# Side-chain replacements in a nanobody directed at a Streptomyces RidA family protein

Target, a RidA family protein from Streptomyces: MRVGPFLFTSGQGPLDPVTGEMPADFGAQVRQVLANVEAVVAAVGGDRTSITRCTCYLADPSHFPQFNAVYREFFADCTPLPARTTVVARPVREGVLVEMDAVAALG

Starting nanobody (VHH), numbered sequentially along its chain: QVQLQESGGGLVQAGGSLRLSCAASGSGFSRGMVGWYRQAPGKEREFVATILASGWTDYADSVKGRFTISRDNAKNTVYLQMNSLKPEDTAVYYCAVAIYSEARGGIPTVYWGQGTQVTVSS

All structures and binding effects described here are computed predictions, not measurements.

1. The binder with M33D/A98F/Y100K is predicted to be a much weaker hit than the starting design, which remains the reference. In the reference, M33 of CDR1 rests against target P17 and A35, while in CDR3 A98 meets P17 and Y100 covers target A39, V40 and A43. The variant has no reliable modelled pose. Charges on these nonpolar surfaces and extra bulk at position 98 are both plausible causes.

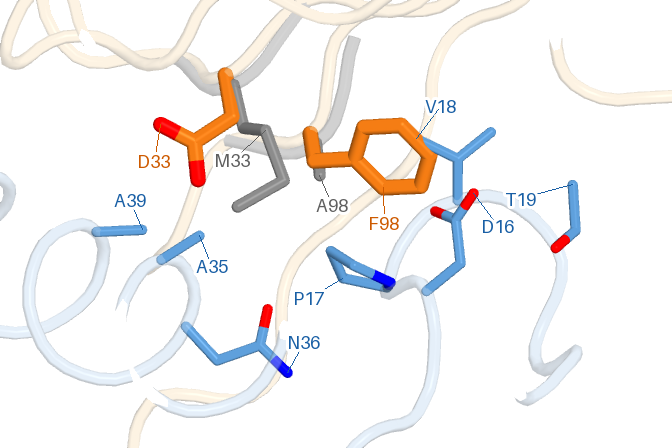
A98F and M33D, overlaid on the reference pose near target P17, V18 and A35, with old side chains gray, new ones orange and target residues blue. Throughout, dashed lines are the polar contacts of just the one model drawn; the text counts only contacts that most of the models share.

2. D58Q/V97P/Y100L probably impairs predicted binding severely. In the reference, D58 of CDR2 forms a salt bridge with target R31, and V97 only grazes target V18. The variant removes that charge, introduces a backbone-constraining proline and gives up the aromatic ring at position 100. It cannot be placed with confidence, and the three effects cannot be separated.

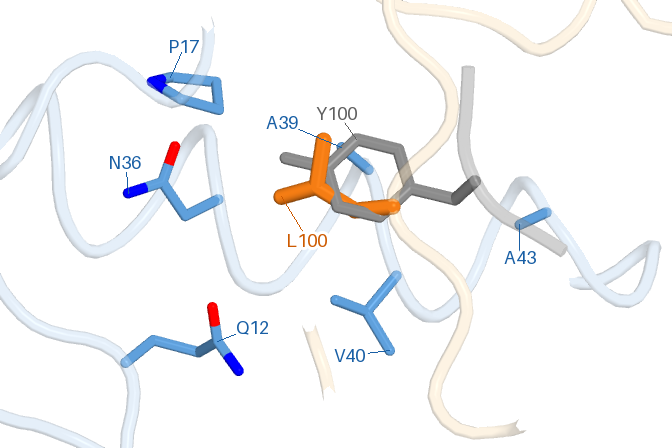
Y100L with target P17, A39, V40 and A43.

3. Per the model, R31K/D58E/E102T probably lowers affinity for the target. E58 still lies against target R31 but no longer forms the salt bridge. In CDR3, T102 loses the salt bridge from E102 to target R2 and keeps only a slight contact with target V44. Binder K31 brushes target A42, where the arginine had no steady partner. The lost ion pairs are the likeliest explanation.

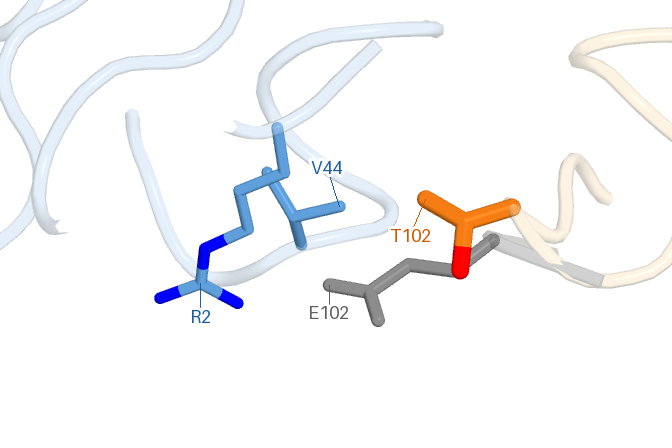
E102T with target R2 and V44.

4. The binder with M33V is predicted to be a stronger hit and becomes the reference. Methionine lay against target P17 and A35, whereas valine only skims P17, V18 and A39, so the contacts do not explain the gain. A compact nonpolar side chain may fit more easily between the target's loop and helix.

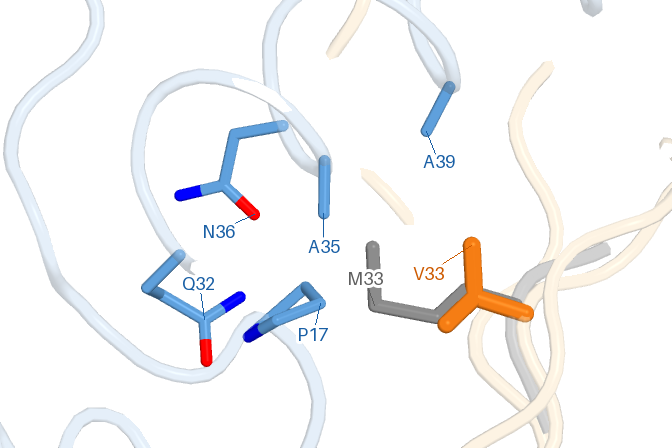
M33V with target P17, A35, N36 and A39.

5. V33S/L52V/W56F is expected to impair binding greatly. S33 retains only a slight contact with target A39. In CDR2, V52 moves from target A35 and E38 to E38 and A39, and F56 keeps A35 and F74 but loses the tryptophan's contact with target R31. Binder S54 settles against E38. All three side chains shrink, which may leave too little nonpolar surface against the target.

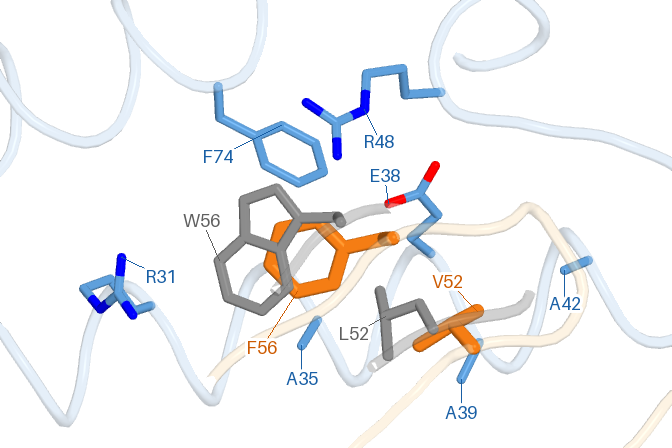
W56F and L52V with target R31, A35, E38, A39 and F74.

6. Per the model, Y100E probably lowers affinity sharply, and no dependable pose emerges. This replacement isolates position 100, where tyrosine covers A39, V40 and A43 on a target helix. These side chains offer a carboxylate no partner, so the patch appears to need a ring or similar nonpolar cover.

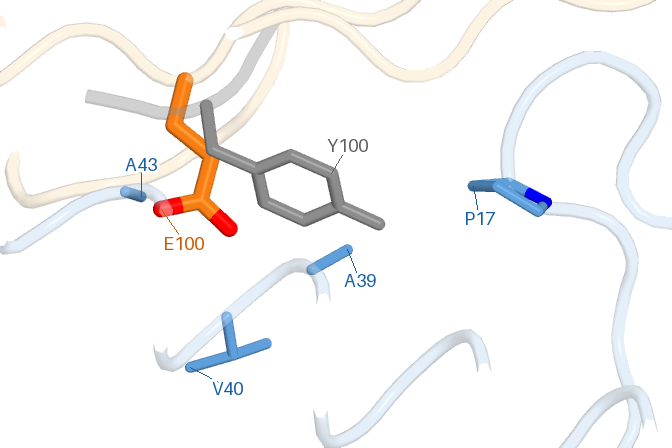
Y100E, overlaid on the reference pose, with target P17, A39, V40 and A43.

7. The binder with L52V/A96P is predicted to be a much weaker hit than the reference. L52 ordinarily contacts target A35 and E38, and A96, at the base of CDR3, contacts target V18. The variant finds no convincing placement. Proline removes a backbone hydrogen-bond donor and could distort the base of the loop, although neither replacement is tested alone.

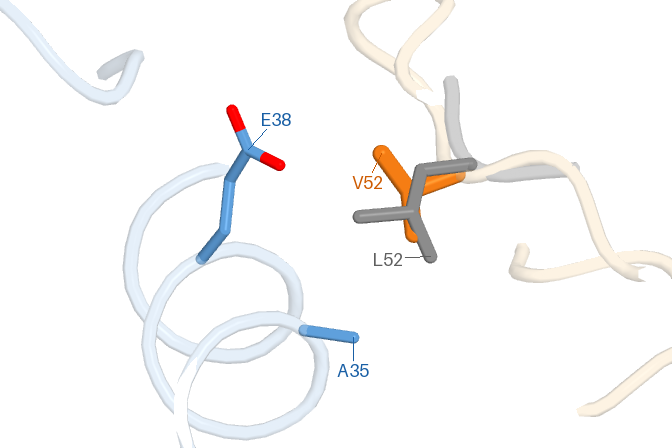
L52V with target A35 and E38.

8. V33I/A96S probably causes a large loss of predicted binding, with no trustworthy pose. Isoleucine adds a carbon where V33 lightly meets target P17, V18 and A39, and serine puts a hydroxyl where A96 meets V18. Either crowding or misplaced polarity could be responsible.

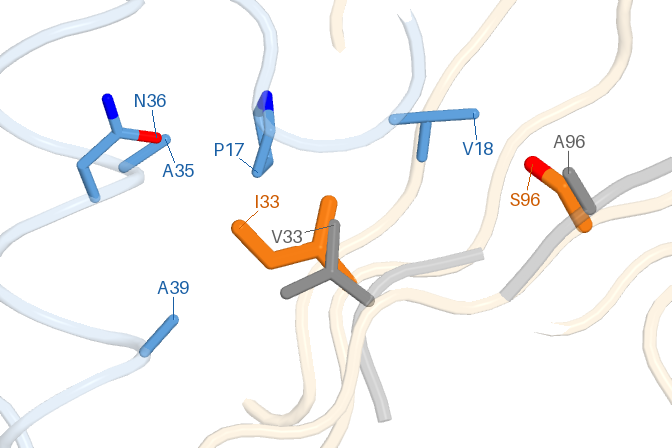
V33I and A96S with target P17, V18, A35 and A39.

9. Per the model, P108G probably lowers affinity. The light contact between this CDR3 proline and target P17 disappears. Binder R31, Y100 and I107 gain contacts with target A43, V44 and A39, respectively, but W56 and D58 no longer lie against target R31, and A96 leaves V18. Such widespread change suggests that proline helps hold the loop in shape.

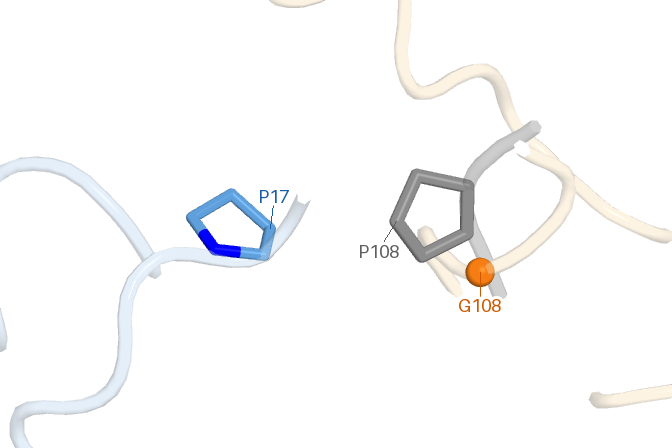
P108G with target P17.

10. The binder with A96F is predicted to be a far weaker hit, and its pose is uncertain. Alanine already reaches target V18, so a phenyl ring probably has no room. Together with the proline and serine variants, this suggests that position 96 suits a small nonpolar residue that leaves the backbone undisturbed.

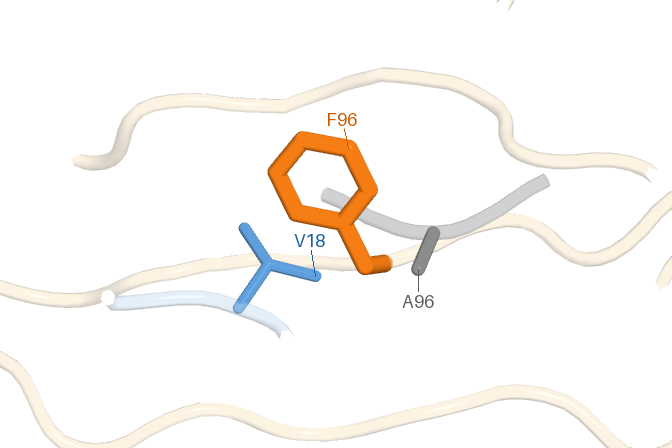
A96F with target V18.

11. V97T probably makes no difference to predicted binding, and the reference keeps valine. Both side chains only graze target V18. Threonine has nearly the same branched shape, which may be all that this peripheral position requires.

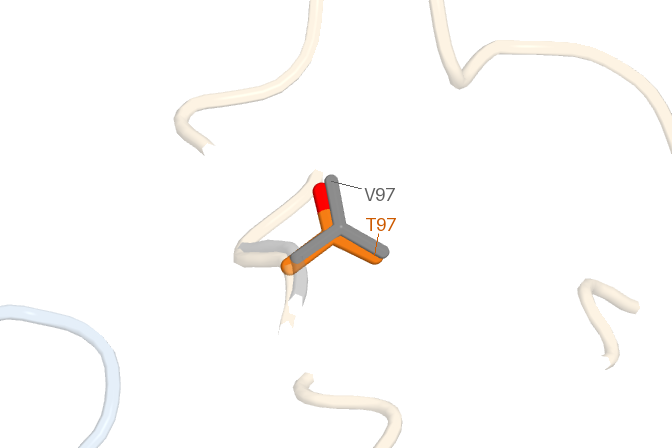
V97T, with no target residue close enough to be drawn.

12. Per the model, D58K probably lowers affinity a great deal. The salt bridge to target R31 is lost, and lysine instead pairs with target D16 and hydrogen-bonds to Q32. Framework Y37 loses its hold on D16, and W56 leaves target R31. New contacts, including a backbone hydrogen bond between binder G105 and target S10, do not compensate. Repulsion between lysine and the target's arginine may shift the whole binder.

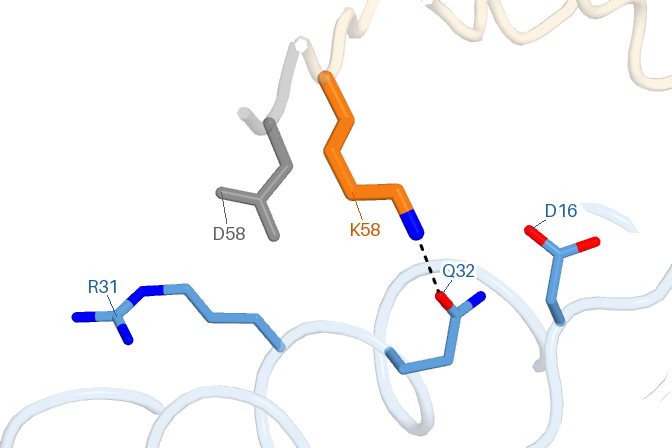
D58K with target D16, R31 and Q32.

13. The binder with S54W/W56M/V110I is predicted to be a much weaker hit and has no credible pose. In the reference, S54 hydrogen-bonds to target E38, W56 spreads over target R31, A35 and F74, and V110 in CDR3 contacts target V18. The variant removes the hydroxyl, trades a broad ring for a flexible chain and adds bulk beside V18. Any of these could contribute.

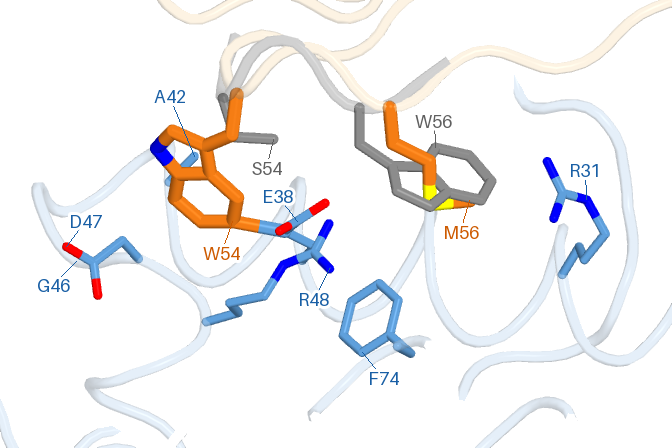
S54W and W56M with target R31, E38, R48 and F74.

14. D58N/G106F/V110A probably improves predicted binding greatly, and this variant becomes the reference. G106 in CDR3 had no steady contact, whereas F106 lies against target L7, V40, A43 and V44, a nonpolar patch formed by a strand and a helix. Y100 gives up A43. N58 exchanges the salt bridge to target R31 for a hydrogen bond, and A110 still reaches V18.

Elsewhere, binder T57 gains a backbone hydrogen bond with target R31, and binder K64 no longer sits near that like charge. W56 reaches target L34, and binder R45 pairs with target E21. Burial of the new ring is an attractive explanation, but its contribution is not isolated.

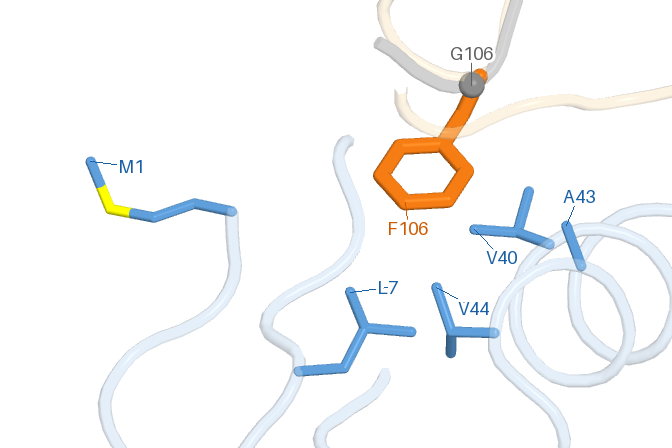
G106F with target M1, L7, V40, A43 and V44.

15. Per the model, L52V/A53E probably boosts affinity, and both replacements enter the reference. V52 keeps the leucine's contacts with target A35 and E38. Position 53, previously without a steady partner, now forms a backbone hydrogen bond with E38, as does S54. Binder R31 and V33 settle against target A42 and P17, respectively, while N58 loses its hydrogen bond to target R31. The gain may reflect closer seating of CDR2 rather than the new charge. L52V also appears in variants 5 and 7, so its presence there need not explain their losses.

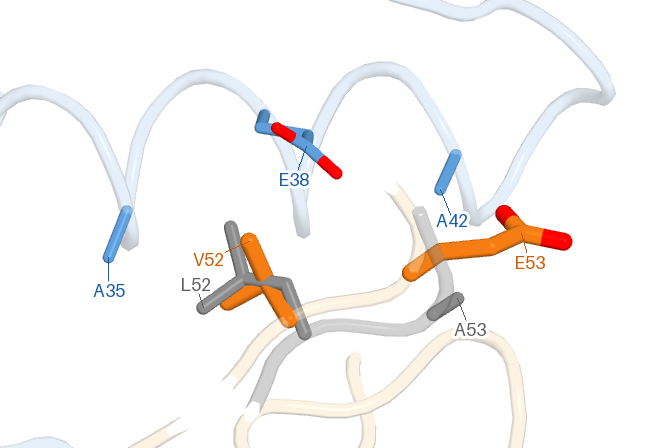
L52V and A53E with target A35, E38 and A42.

16. The binder with V33S is predicted to be a weaker hit than the reference. Valine sits against target P17, while serine only brushes P17 and V18. Binder R31 leaves target A42, E53 loses its backbone bond to E38, and the contacts of S54 and W56 rearrange around target R48. Position 33 seems to need some nonpolar bulk to steady its neighbors.

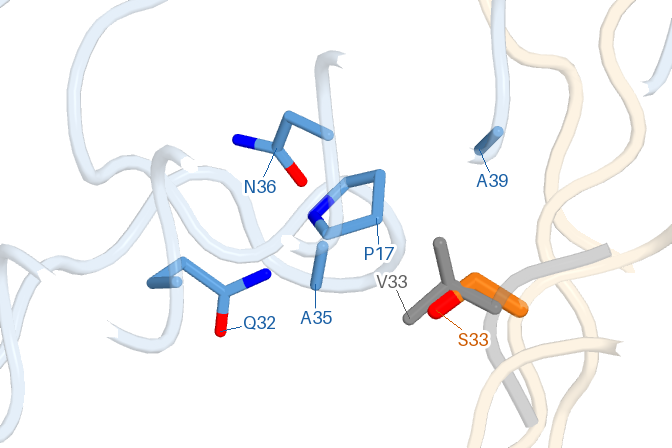
V33S with target P17, A35, N36 and A39.

17. R31Q/S101N is expected to leave binding essentially unchanged and is not carried forward. Binder Q31 contacts target A42 just as arginine does, and N101 loses only the serine's slight contact with target A43. Neither the charge at position 31 nor that small contact appears important.

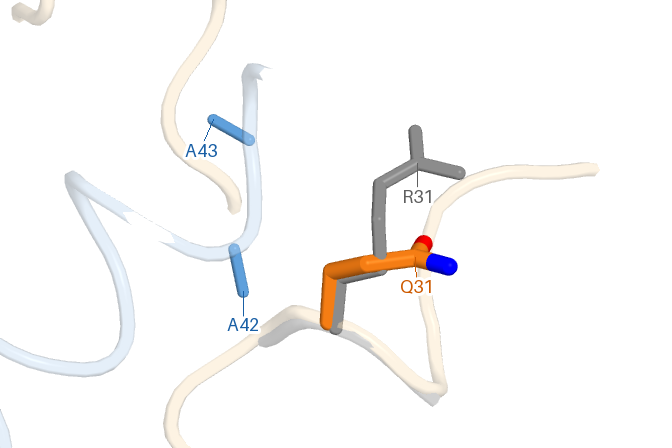
Binder replacement R31Q with target A42 and A43.

18. Per the model, R31I/Y100T/S101G probably lowers affinity steeply, leaving no well-defined pose. In the reference, binder R31 contacts target A42, Y100 spans target P17, A39 and V40, and S101 skims A43. Threonine is too short to cover the same surface, and every variant lacking Y100 fares poorly. The branched residue at 31 and the flexible glycine may add to the loss.

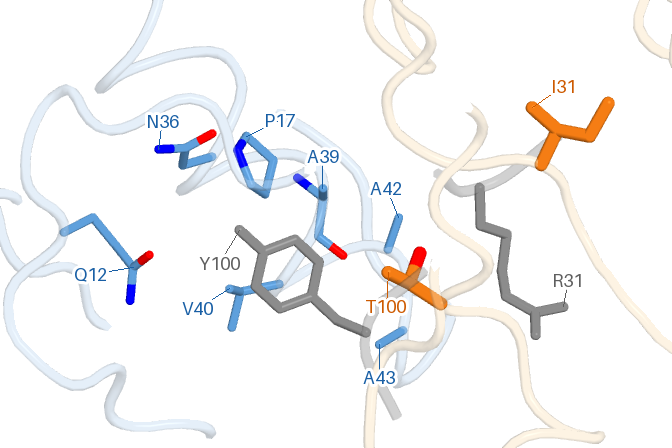
Y100T and R31I, overlaid on the reference pose, with target P17, A39, V40, A42 and A43.

The best design overall is variant 15, which carries M33V/L52V/A53E/D58N/G106F/V110A. It has a confidently modelled interface and is predicted to bind far better than the starting design.

Final sequence: QVQLQESGGGLVQAGGSLRLSCAASGSGFSRGVVGWYRQAPGKEREFVATIVESGWTNYADSVKGRFTISRDNAKNTVYLQMNSLKPEDTAVYYCAVAIYSEARGFIPTAYWGQGTQVTVSS

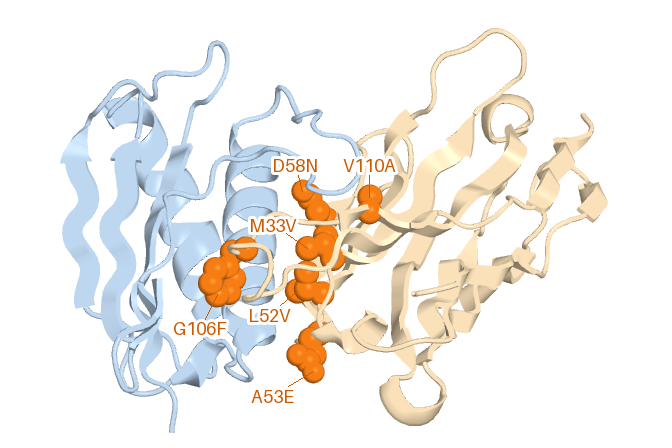
The final complex, with the target pale blue, the binder pale orange and side chains that differ from the start shown as orange spheres.

The predictions favor aromatic cover for the target's nonpolar surfaces. Binder Y100 spans P17, A39 and V40, and F106 covers L7, V40, A43 and V44. W56 lies across target R31, L34, A35, V70, E73 and F74. The evidence is most direct for Y100, since positions 56 and 106 change only alongside others.

Around the target's P17 and V18, the predictions favor compact nonpolar side chains: valine at binder position 33, alanine at 96, 98 and 110, and proline at 108. Framework Y37 and W112 flank this target loop, with Y37 hydrogen-bonding to D16.

The favored polar contacts come from binder E102, which pairs with target R2, and from CDR2. There, S54 and the backbone at 53 and 54 engage target E38, the T57 backbone engages target R31, and N58 bonds to the backbone of target A28. Position 58 can therefore do without a negative charge. The predictions disfavor lysine at 58, a charged or short residue at 100, bulk at 96, serine at 33 and glycine at 108.